The target is a protein of the C-GCAxxG-C-C family. Its site combines a loop with exposed backbone and neighbouring helices that carry both hydrophobic and charged side chains.

Target sequence: MDNISKAVELFERRFVCSQAVLAAFAEQFGITEKQALQIGACFGGGMSKGEVCGACTGALMVLGLKYGQFDENDIDSRTRGHEIAVLFLEEFKKRKGSYICRDLLGCDLGNEEGKKFARANGLFGKICPNMVRAAAEIVSEILENDD

The binder is a 126-residue nanobody, numbered sequentially rather than by an antibody scheme.

Starting sequence: QVQLVESGGGLVQAGGSLRLSCAASGRISGILRMGWFRQAQGKEREFVATILWEDGDTYYTNSVKGRFTISRDDATNTVYLQMNSLKPEDTAIYYCAALIYDDDDATPSLWSNLYWGQGTQVTVSS

The two are predicted to dock like this:
């Protein structure tokens, strides 16, 4: 199963978008599926506030595993990490229309009434698999182009 | 290609009313939802109202509840925003937004995209 299909499958197994995208790429970066699921767990629903889409935060965490600064003296990788994050977010926005969860769902996930509206109408199931697939596709493209 | 065409913006006195409309056209296999966002000068874009296309269920941001009404016309793929009791704080560019399924895929959640109109200015004078 490719990483894109795995991300969608994980989301359909009731993991949040950020868990699904991060865990789909976990093996190739030497972290366990459990660790990836736990790391990604708190970013769903636009960090519970309708902010950055969980599919996007999961993707950014994957890109961080590849490009993120880990050496305090390597300032160039800090700059590259910021550039890659912008590249990802702008490409996602170009394809999907926004990287903000409340834009995509059309309700305010930062309050209980907005969350209730989204759940009652199944908006996560209707919208989020599309976002998970797009995020995983863009991550895969960025990783391929770097070789 | 999907296009959103907005109309109805303008200048109005506080307490007055305006009606915005936005028609979706082009390659549309289905509409999941349409709605309105607004952006005042120097501020981030904020959500205003949404209507789900299948059942007509609506959701509003708190600052407009009771004053604004979103509605739709299925036959013309058009969403409306009736804005009553307008306040100077409602002054903004209003953007139509639509989550539209624009191919023949039987699984709309995998292929829907968010489209934006160009915006229409609403100015409420005191």
């Amino acid at each position: 199963m490719d990483n894109i299909s795995k991300a969608v499958e994980l989301f359909e197994r009731r993991f949040v978008c950020s868990q699904a995208v991060l865990a789909a790429f976990a093996e190739q970066f030497g972290i366990t599926e459990k660790q990836a699921l736990q790391i990604g767990a708190c970013f769903g629903g636009g960090m519970s506030k309708g902010e950055v889409c969980g599919a996007c935060t999961g993707a950014l965490m994957v890109l961080g595993l590849k490009y993120g600064q880990f050496d305090e003296n390597d300032i160039d990788s800090r700059t590259r990490g910021h550039e890659i994050a912008v590249l990802f977010l702008e490409e996602f926005k170009k394809r999907k229309g926004s990287y903000i969860c409340r834009d995509l769902l059309g309700c305010d996930l930062g309050n209980e009434e907005g969350k209730k509206f989204a759940r009652a109408n199944g908006l996560f199931g209707k919208i989020c698999p599309n976002m998970v697939r797009a995020a995983a596709e863009i991550v895969s493209e960025i990783l391929e182009n770097d070789d | 290609q999907v296009q959103l065409v907005e109309s109805g913006g303008g200048l109005v006195q506080a307490g007055g009313s305006l009606r915005l409309s936005c028609a979706a056209s082009g390659r549309i296999s289905g509409i999941l939802r349409m709605g309105w966002f607004r952006q005042a000068q120097g501020k981030e874009r904020e959500f205003v109202a949404t209507i789900l296309w299948e059942d007509g269920d609506t959701y509003y941001t708190n600052s407009v509840k009771g004053r604004f009404t979103i509605s739709r016309d299925d036959a013309t793929n058009t969403v409306y925003l009736q804005m009553n009791s307008l306040k100077p704080e409602d002054t903004a560019i209003y953007y139509c937004a639509a989550l539209i399924y624009d191919d023949d895929d039987a699984t709309p959640s995998l292929w829907s995209n968010l489209y934006w109109g160009q915006g229409t200015q609403v100015t409420v004078s005191s």

All structures and binding outcomes here are computed predictions, not measurements. Each mutant is made from the working design, the best so far, and compared with it. Mutated residues belong to the binder, and the residues they contact belong to the target.

The first mutant changes R to F at position 33 in CDR1 and S to A at position 112 in CDR3. R33 hydrogen-bonds to the backbone of D103 and L104 and lies against L105 and G106, while the S112 backbone bonds to K96. In the prediction, this mutant seems to bind more strongly than the starting design. F33 trades the hydrogen bonds for packing against L104 and I127, and A112 adds a backbone bond to N130. A ring may suit this hydrophobic patch better than a charge, though either mutation could be responsible. Both are carried forward.

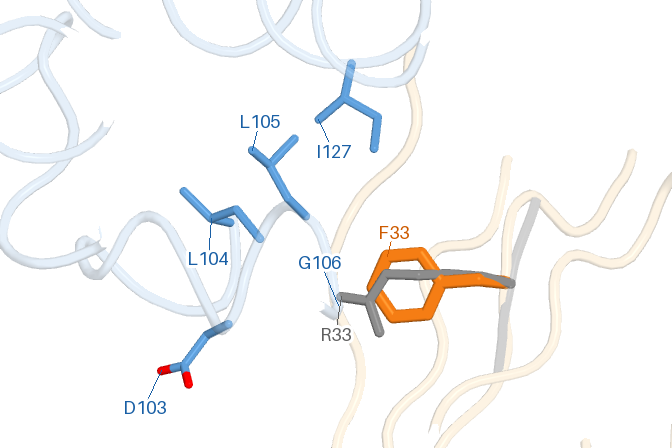
R to F at position 33 near target D103 to G106 and I127, with the old side chain gray, the new one orange and target residues blue. In every panel, a dashed line is a polar contact in that particular model; the text goes by what most predictions agree on, which may be fewer bonds.

The next changes L to F at position 52 in CDR2 and Y to F at position 101 in CDR3. L52 rests on F117, N121 and L123, and Y101 grazes K126. The mutant shows much poorer predicted binding. F52 loses N121, F101 has no stable partner, and the binder's hydrogen bonds to N111 and N121 disappear. The ring at 52 may displace its CDR2 neighbours.

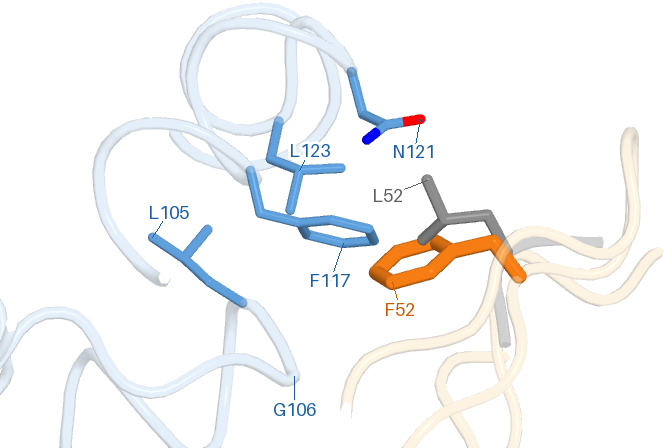
L to F at position 52, near target F117, N121 and L123.

Y to K at position 59 in CDR2 comes with L to Y at position 114 in CDR3. Y59 covers C107, E113, G114 and F117 and hydrogen-bonds to N111. L114 pairs backbones with K96 and contacts G97, D103 and L104. This binder is predicted to bind far more weakly than the working design. It cannot be placed reliably on the target, so no contacts explain the loss.

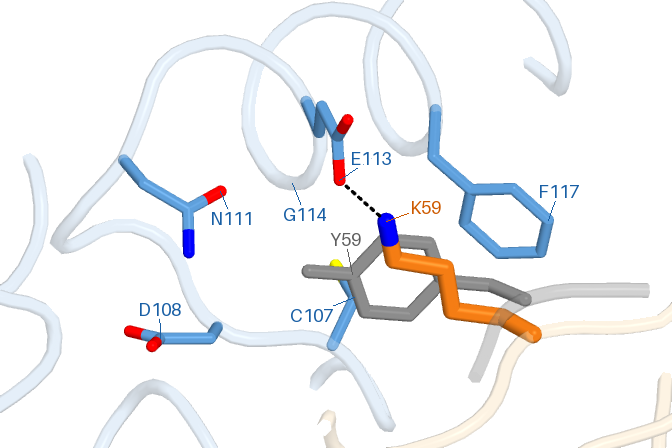
Y to K at position 59, near target C107, N111, E113 and F117.

Another mutant changes D to N at position 57 in CDR2 and L to M at position 99 in CDR3. D57 touches F117 and hydrogen-bonds to N121, and L99 touches I127. Its predicted affinity exceeds that of the working design. N57 keeps only the N121 bond, while M99 reaches L104 as well as I127. Flexible methionine may fill this hydrophobic patch better, but removing the charge at 57 could also matter. Both mutations join the working design.

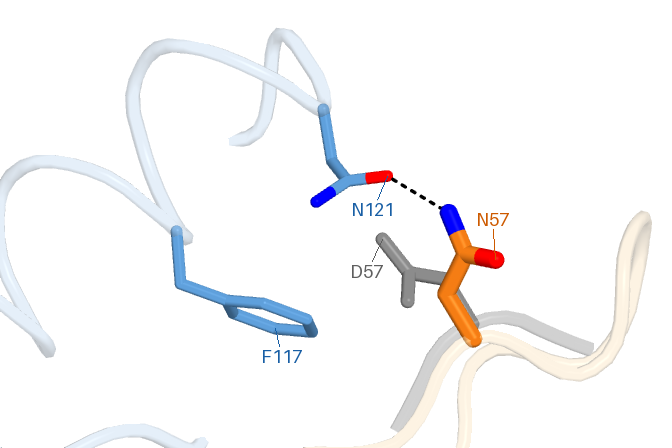
D to N at position 57, beside target F117 and N121.

L to F at position 32 in CDR1 is paired with L to M at position 52. L32 lies against K126 and I127, and L52 against F117 and N121. With these mutations, modelled affinity falls. Both new side chains add L123, but binder F47 leaves D108 and binder Y59 loses a bond to the G114 backbone. Extra contact at one edge may cost fit at another.

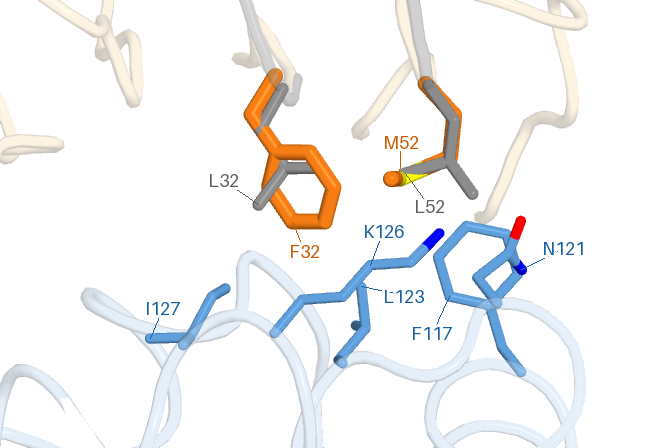
L to M at position 52 and L to F at position 32, near target F117, L123 and I127.

Next come D to N at position 55 in CDR2 and Y to V at position 101. D55 only brushes N121, and Y101 has no lasting contact. The modelled mutant seems to bind about as strongly as the working design, which is kept. N55 hydrogen-bonds to N121 and V101 stays free. The new bond may do little more than replace one to water.

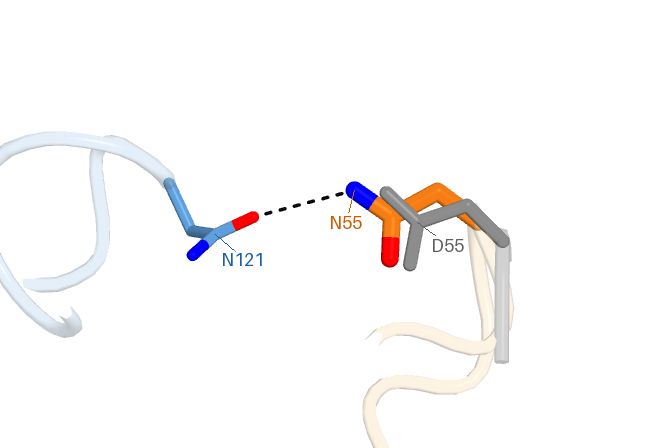
D to N at position 55, beside target N121.

In CDR3, S to H at position 109 accompanies N to D at position 113. S109 has no stable partner, and N113 hydrogen-bonds to K96. The mutant shows essentially unchanged predicted binding and is not adopted. H109 remains unengaged, while D113 forms a salt bridge with K96 and a hydrogen bond to N130. The cost of stripping water from the charges may cancel the gain.

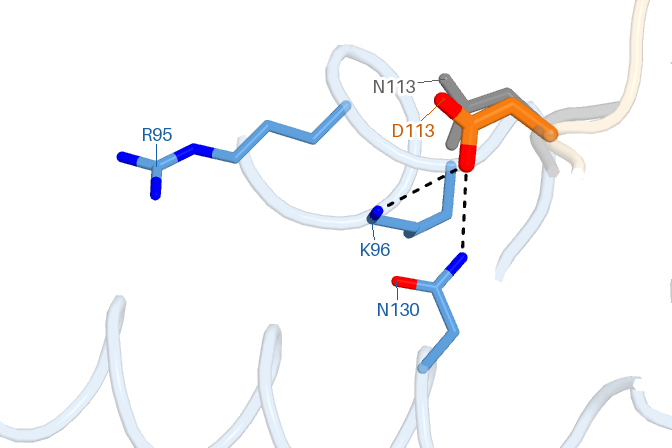
N to D at position 113, near target R95, K96 and N130.

D to N at position 55 is then combined with S to H at position 109. The old residues offer only the light touch of D55 on N121. This binder is expected to bind about as strongly as the working design, which stands. N55 again bonds to N121 and H109 again finds no partner, suggesting that this extra bond is worth little.

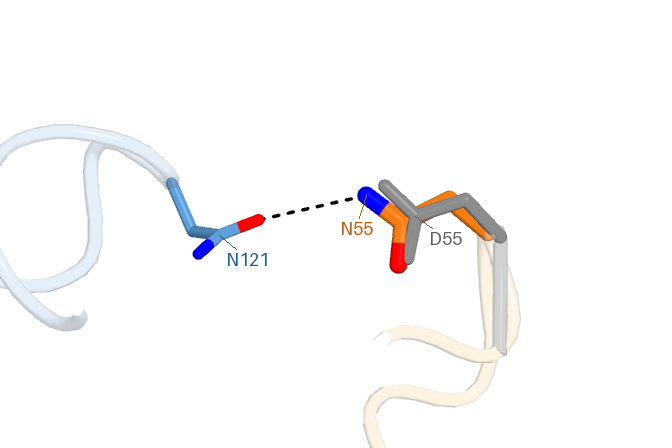
D to N at position 55, with target N121.

Y to M at position 59 comes with L to A at position 110 in CDR3. Y59 spans C107, D108, E113, G114 and F117 and hydrogen-bonds to N111 and the G114 backbone. L110 makes no persistent contact. Computed affinity stays about where it was, and neither mutation is kept. M59 loses both bonds and C107 but retains the other packing, and A110 is free. The tyrosine's hydrogen bonds appear dispensable.

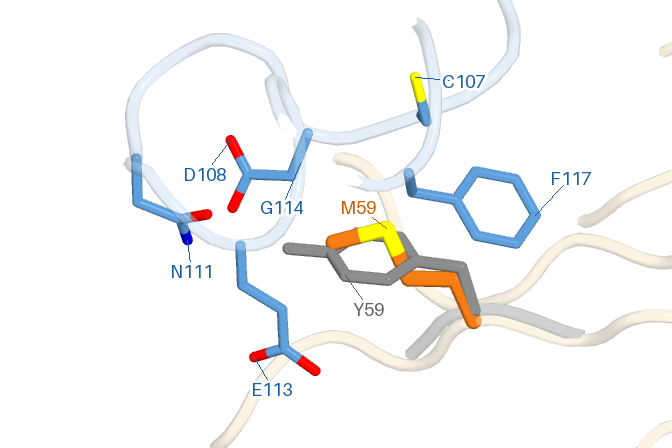
Y to M at position 59, near target D108, E113, G114 and F117.

Y to A at position 59 and L to Y at position 110 replace the same well-packed tyrosine and idle leucine. In the prediction, the mutant seems to bind about as well as the working design, which is retained. A59 touches only F117, and Y110 holds nothing. Binder L52 gains L123 and binder E54 forms a salt bridge with K126. These may compensate, or Y59 may contribute less than its footprint suggests.

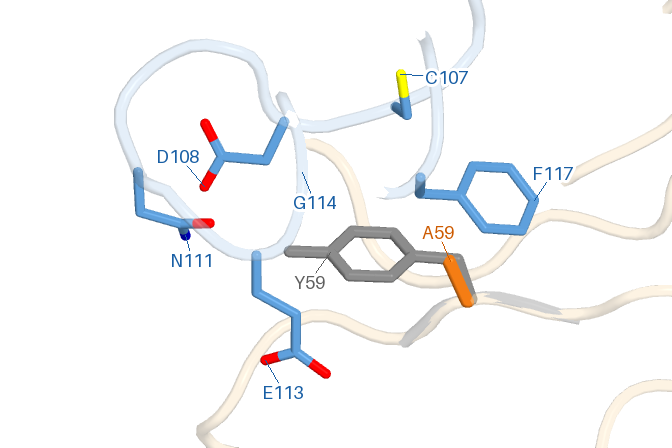
Y to A at position 59, near target C107, N111, G114 and F117.

T to H at position 50 in CDR2 is paired with L to H at position 114. T50 bonds to the G106 backbone and sits against G106 and F117, while L114 bonds to K96 and covers G97, D103 and L104. The mutant shows far poorer predicted binding. H50 keeps G106 but loses F117, and H114 keeps its contacts and adds a bond to the D103 backbone. Polar rings may fit these close-packed spots badly, though their effects cannot be separated.

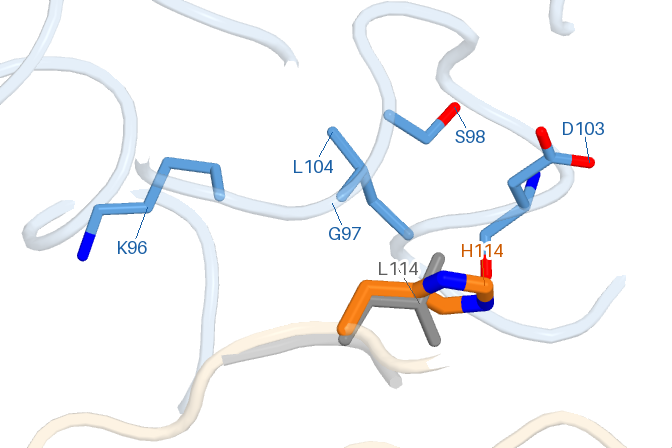
L to H at position 114, near target K96, G97, D103 and L104.

The next mutant changes L to Y at position 52, which contacts F117 and N121, and L to F at position 114, which lies on G97, D103 and L104. Its predicted affinity trails that of the working design. Y52 leaves F117, reaches L123 and bonds to K126. F114 adds S98, but the salt bridge from binder R45 to D103 breaks. The larger rings may shift the binder out of register.

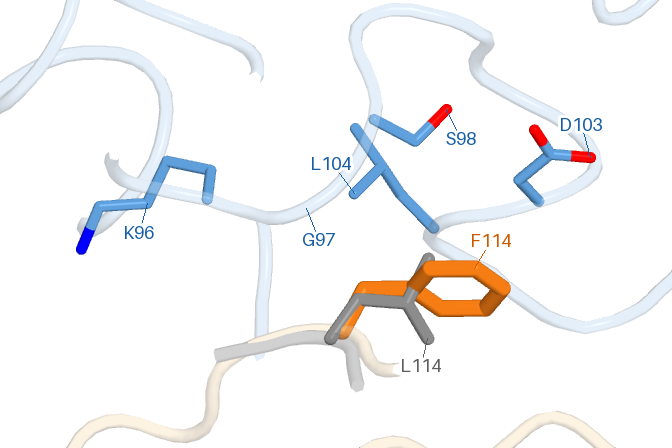
L to F at position 114, near target G97, S98, D103 and L104.

Y to W at position 59 comes with L to A at position 110. Y59 bridges C107 and F117 and bonds to N111 and G114, and L110 is unengaged. With this pair, predicted affinity falls. W59 loses D108 and both bonds, A110 skims N130, and binder F47 and T50 lose D108 and F117 respectively. Since A110 is tolerated alongside M59, tryptophan is the likely cause, perhaps through its bulk.

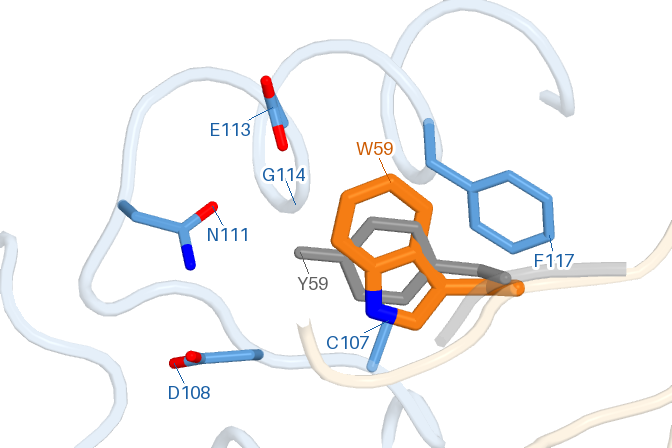
Y to W at position 59, near target D108, N111, G114 and F117.

L to F at position 32 is combined with Y to W at position 59. L32 rests on K126 and I127, and Y59 on the surface between C107 and F117. The modelled mutant seems to bind far less strongly than the working design. F32 adds L123, and W59 keeps the packing but neither hydrogen bond. Binder F47 and T50 again lose contacts, so enlarging both positions may hinder close seating.

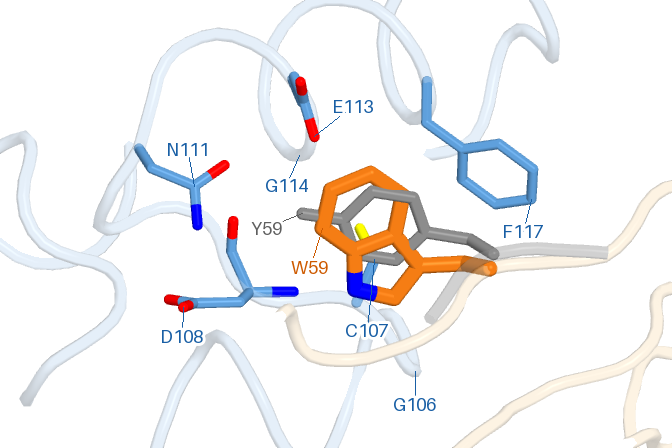
Y to W at position 59, near target G106, C107, D108 and F117.

N to Y at position 57 accompanies M to K at position 99. N57 bonds to N121, and M99 lies against L104 and I127. The mutant shows poorer predicted binding. Y57 only grazes F117 and N121. K99 keeps I127 and bonds to the L104 backbone, but neither it nor binder F33 packs against L104. A charge in this hydrophobic patch and the lost N121 bond are both plausible causes.

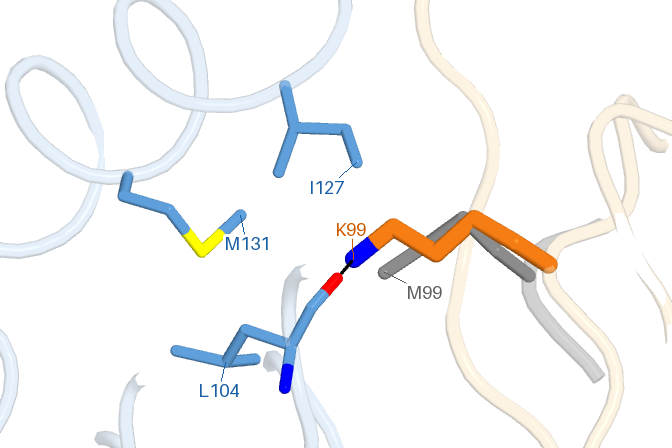
M to K at position 99, near target L104, I127 and M131.

L to D at position 52 is paired with Y to L at position 59. Both old residues touch F117, with L52 also reaching N121 and Y59 bonding to N111 and G114. This binder is predicted to bind far more weakly than the working design. No dependable bound arrangement emerges, so a penalty for placing charge beside F117 is only a guess.

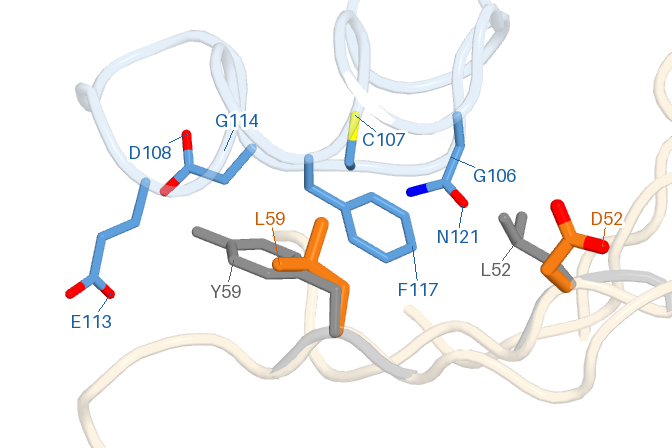
Y to L at position 59 and L to D at position 52, laid onto the earlier design's pose near target C107, F117 and N121.

The best design overall carries R to F at position 33, D to N at position 57, L to M at position 99 and S to A at position 112. Its predicted binding is far stronger than that of the start.

Final sequence: QVQLVESGGGLVQAGGSLRLSCAASGRISGILFMGWFRQAQGKEREFVATILWEDGNTYYTNSVKGRFTISRDDATNTVYLQMNSLKPEDTAIYYCAAMIYDDDDATPSLWANLYWGQGTQVTVSS

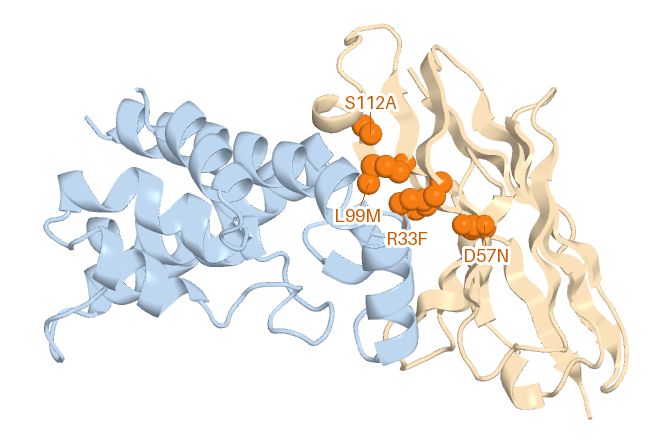
The final complex, with the target pale blue, the binder pale orange and the mutated side chains as orange spheres.

The predictions favor hydrophobic side chains over target L104 and I127, supplied by binder F33 and M99 with L32 alongside. They favor keeping the accompanying N57, bonded to target N121, and A112, whose backbone bonds to target N130, since neither successful pair is separated. Compact T50 and L52 on the binder suit target F117, and binder L114 suits the surface around target G97 and L104. The framework also carries the interface, although it is untested: binder F37, R45 and W116 surround target D103, F47 covers the target's G106 to D108, and K65 pairs with target E113.

Binder position 59 accepts tyrosine, methionine or alanine, while 109 and 110 appear permissive, and extra polar bonds from 55 or 113 bring no predicted gain. The predictions disfavor tryptophan at 59. On the weaker evidence of paired mutations, they also disfavor replacing the leucines at 32, 52 and 114, or introducing histidine at 50, tyrosine at 57, lysine or leucine at 59, or lysine at 99. Overall, they favor a close hydrophobic fit over added bulk or additional hydrogen bonds.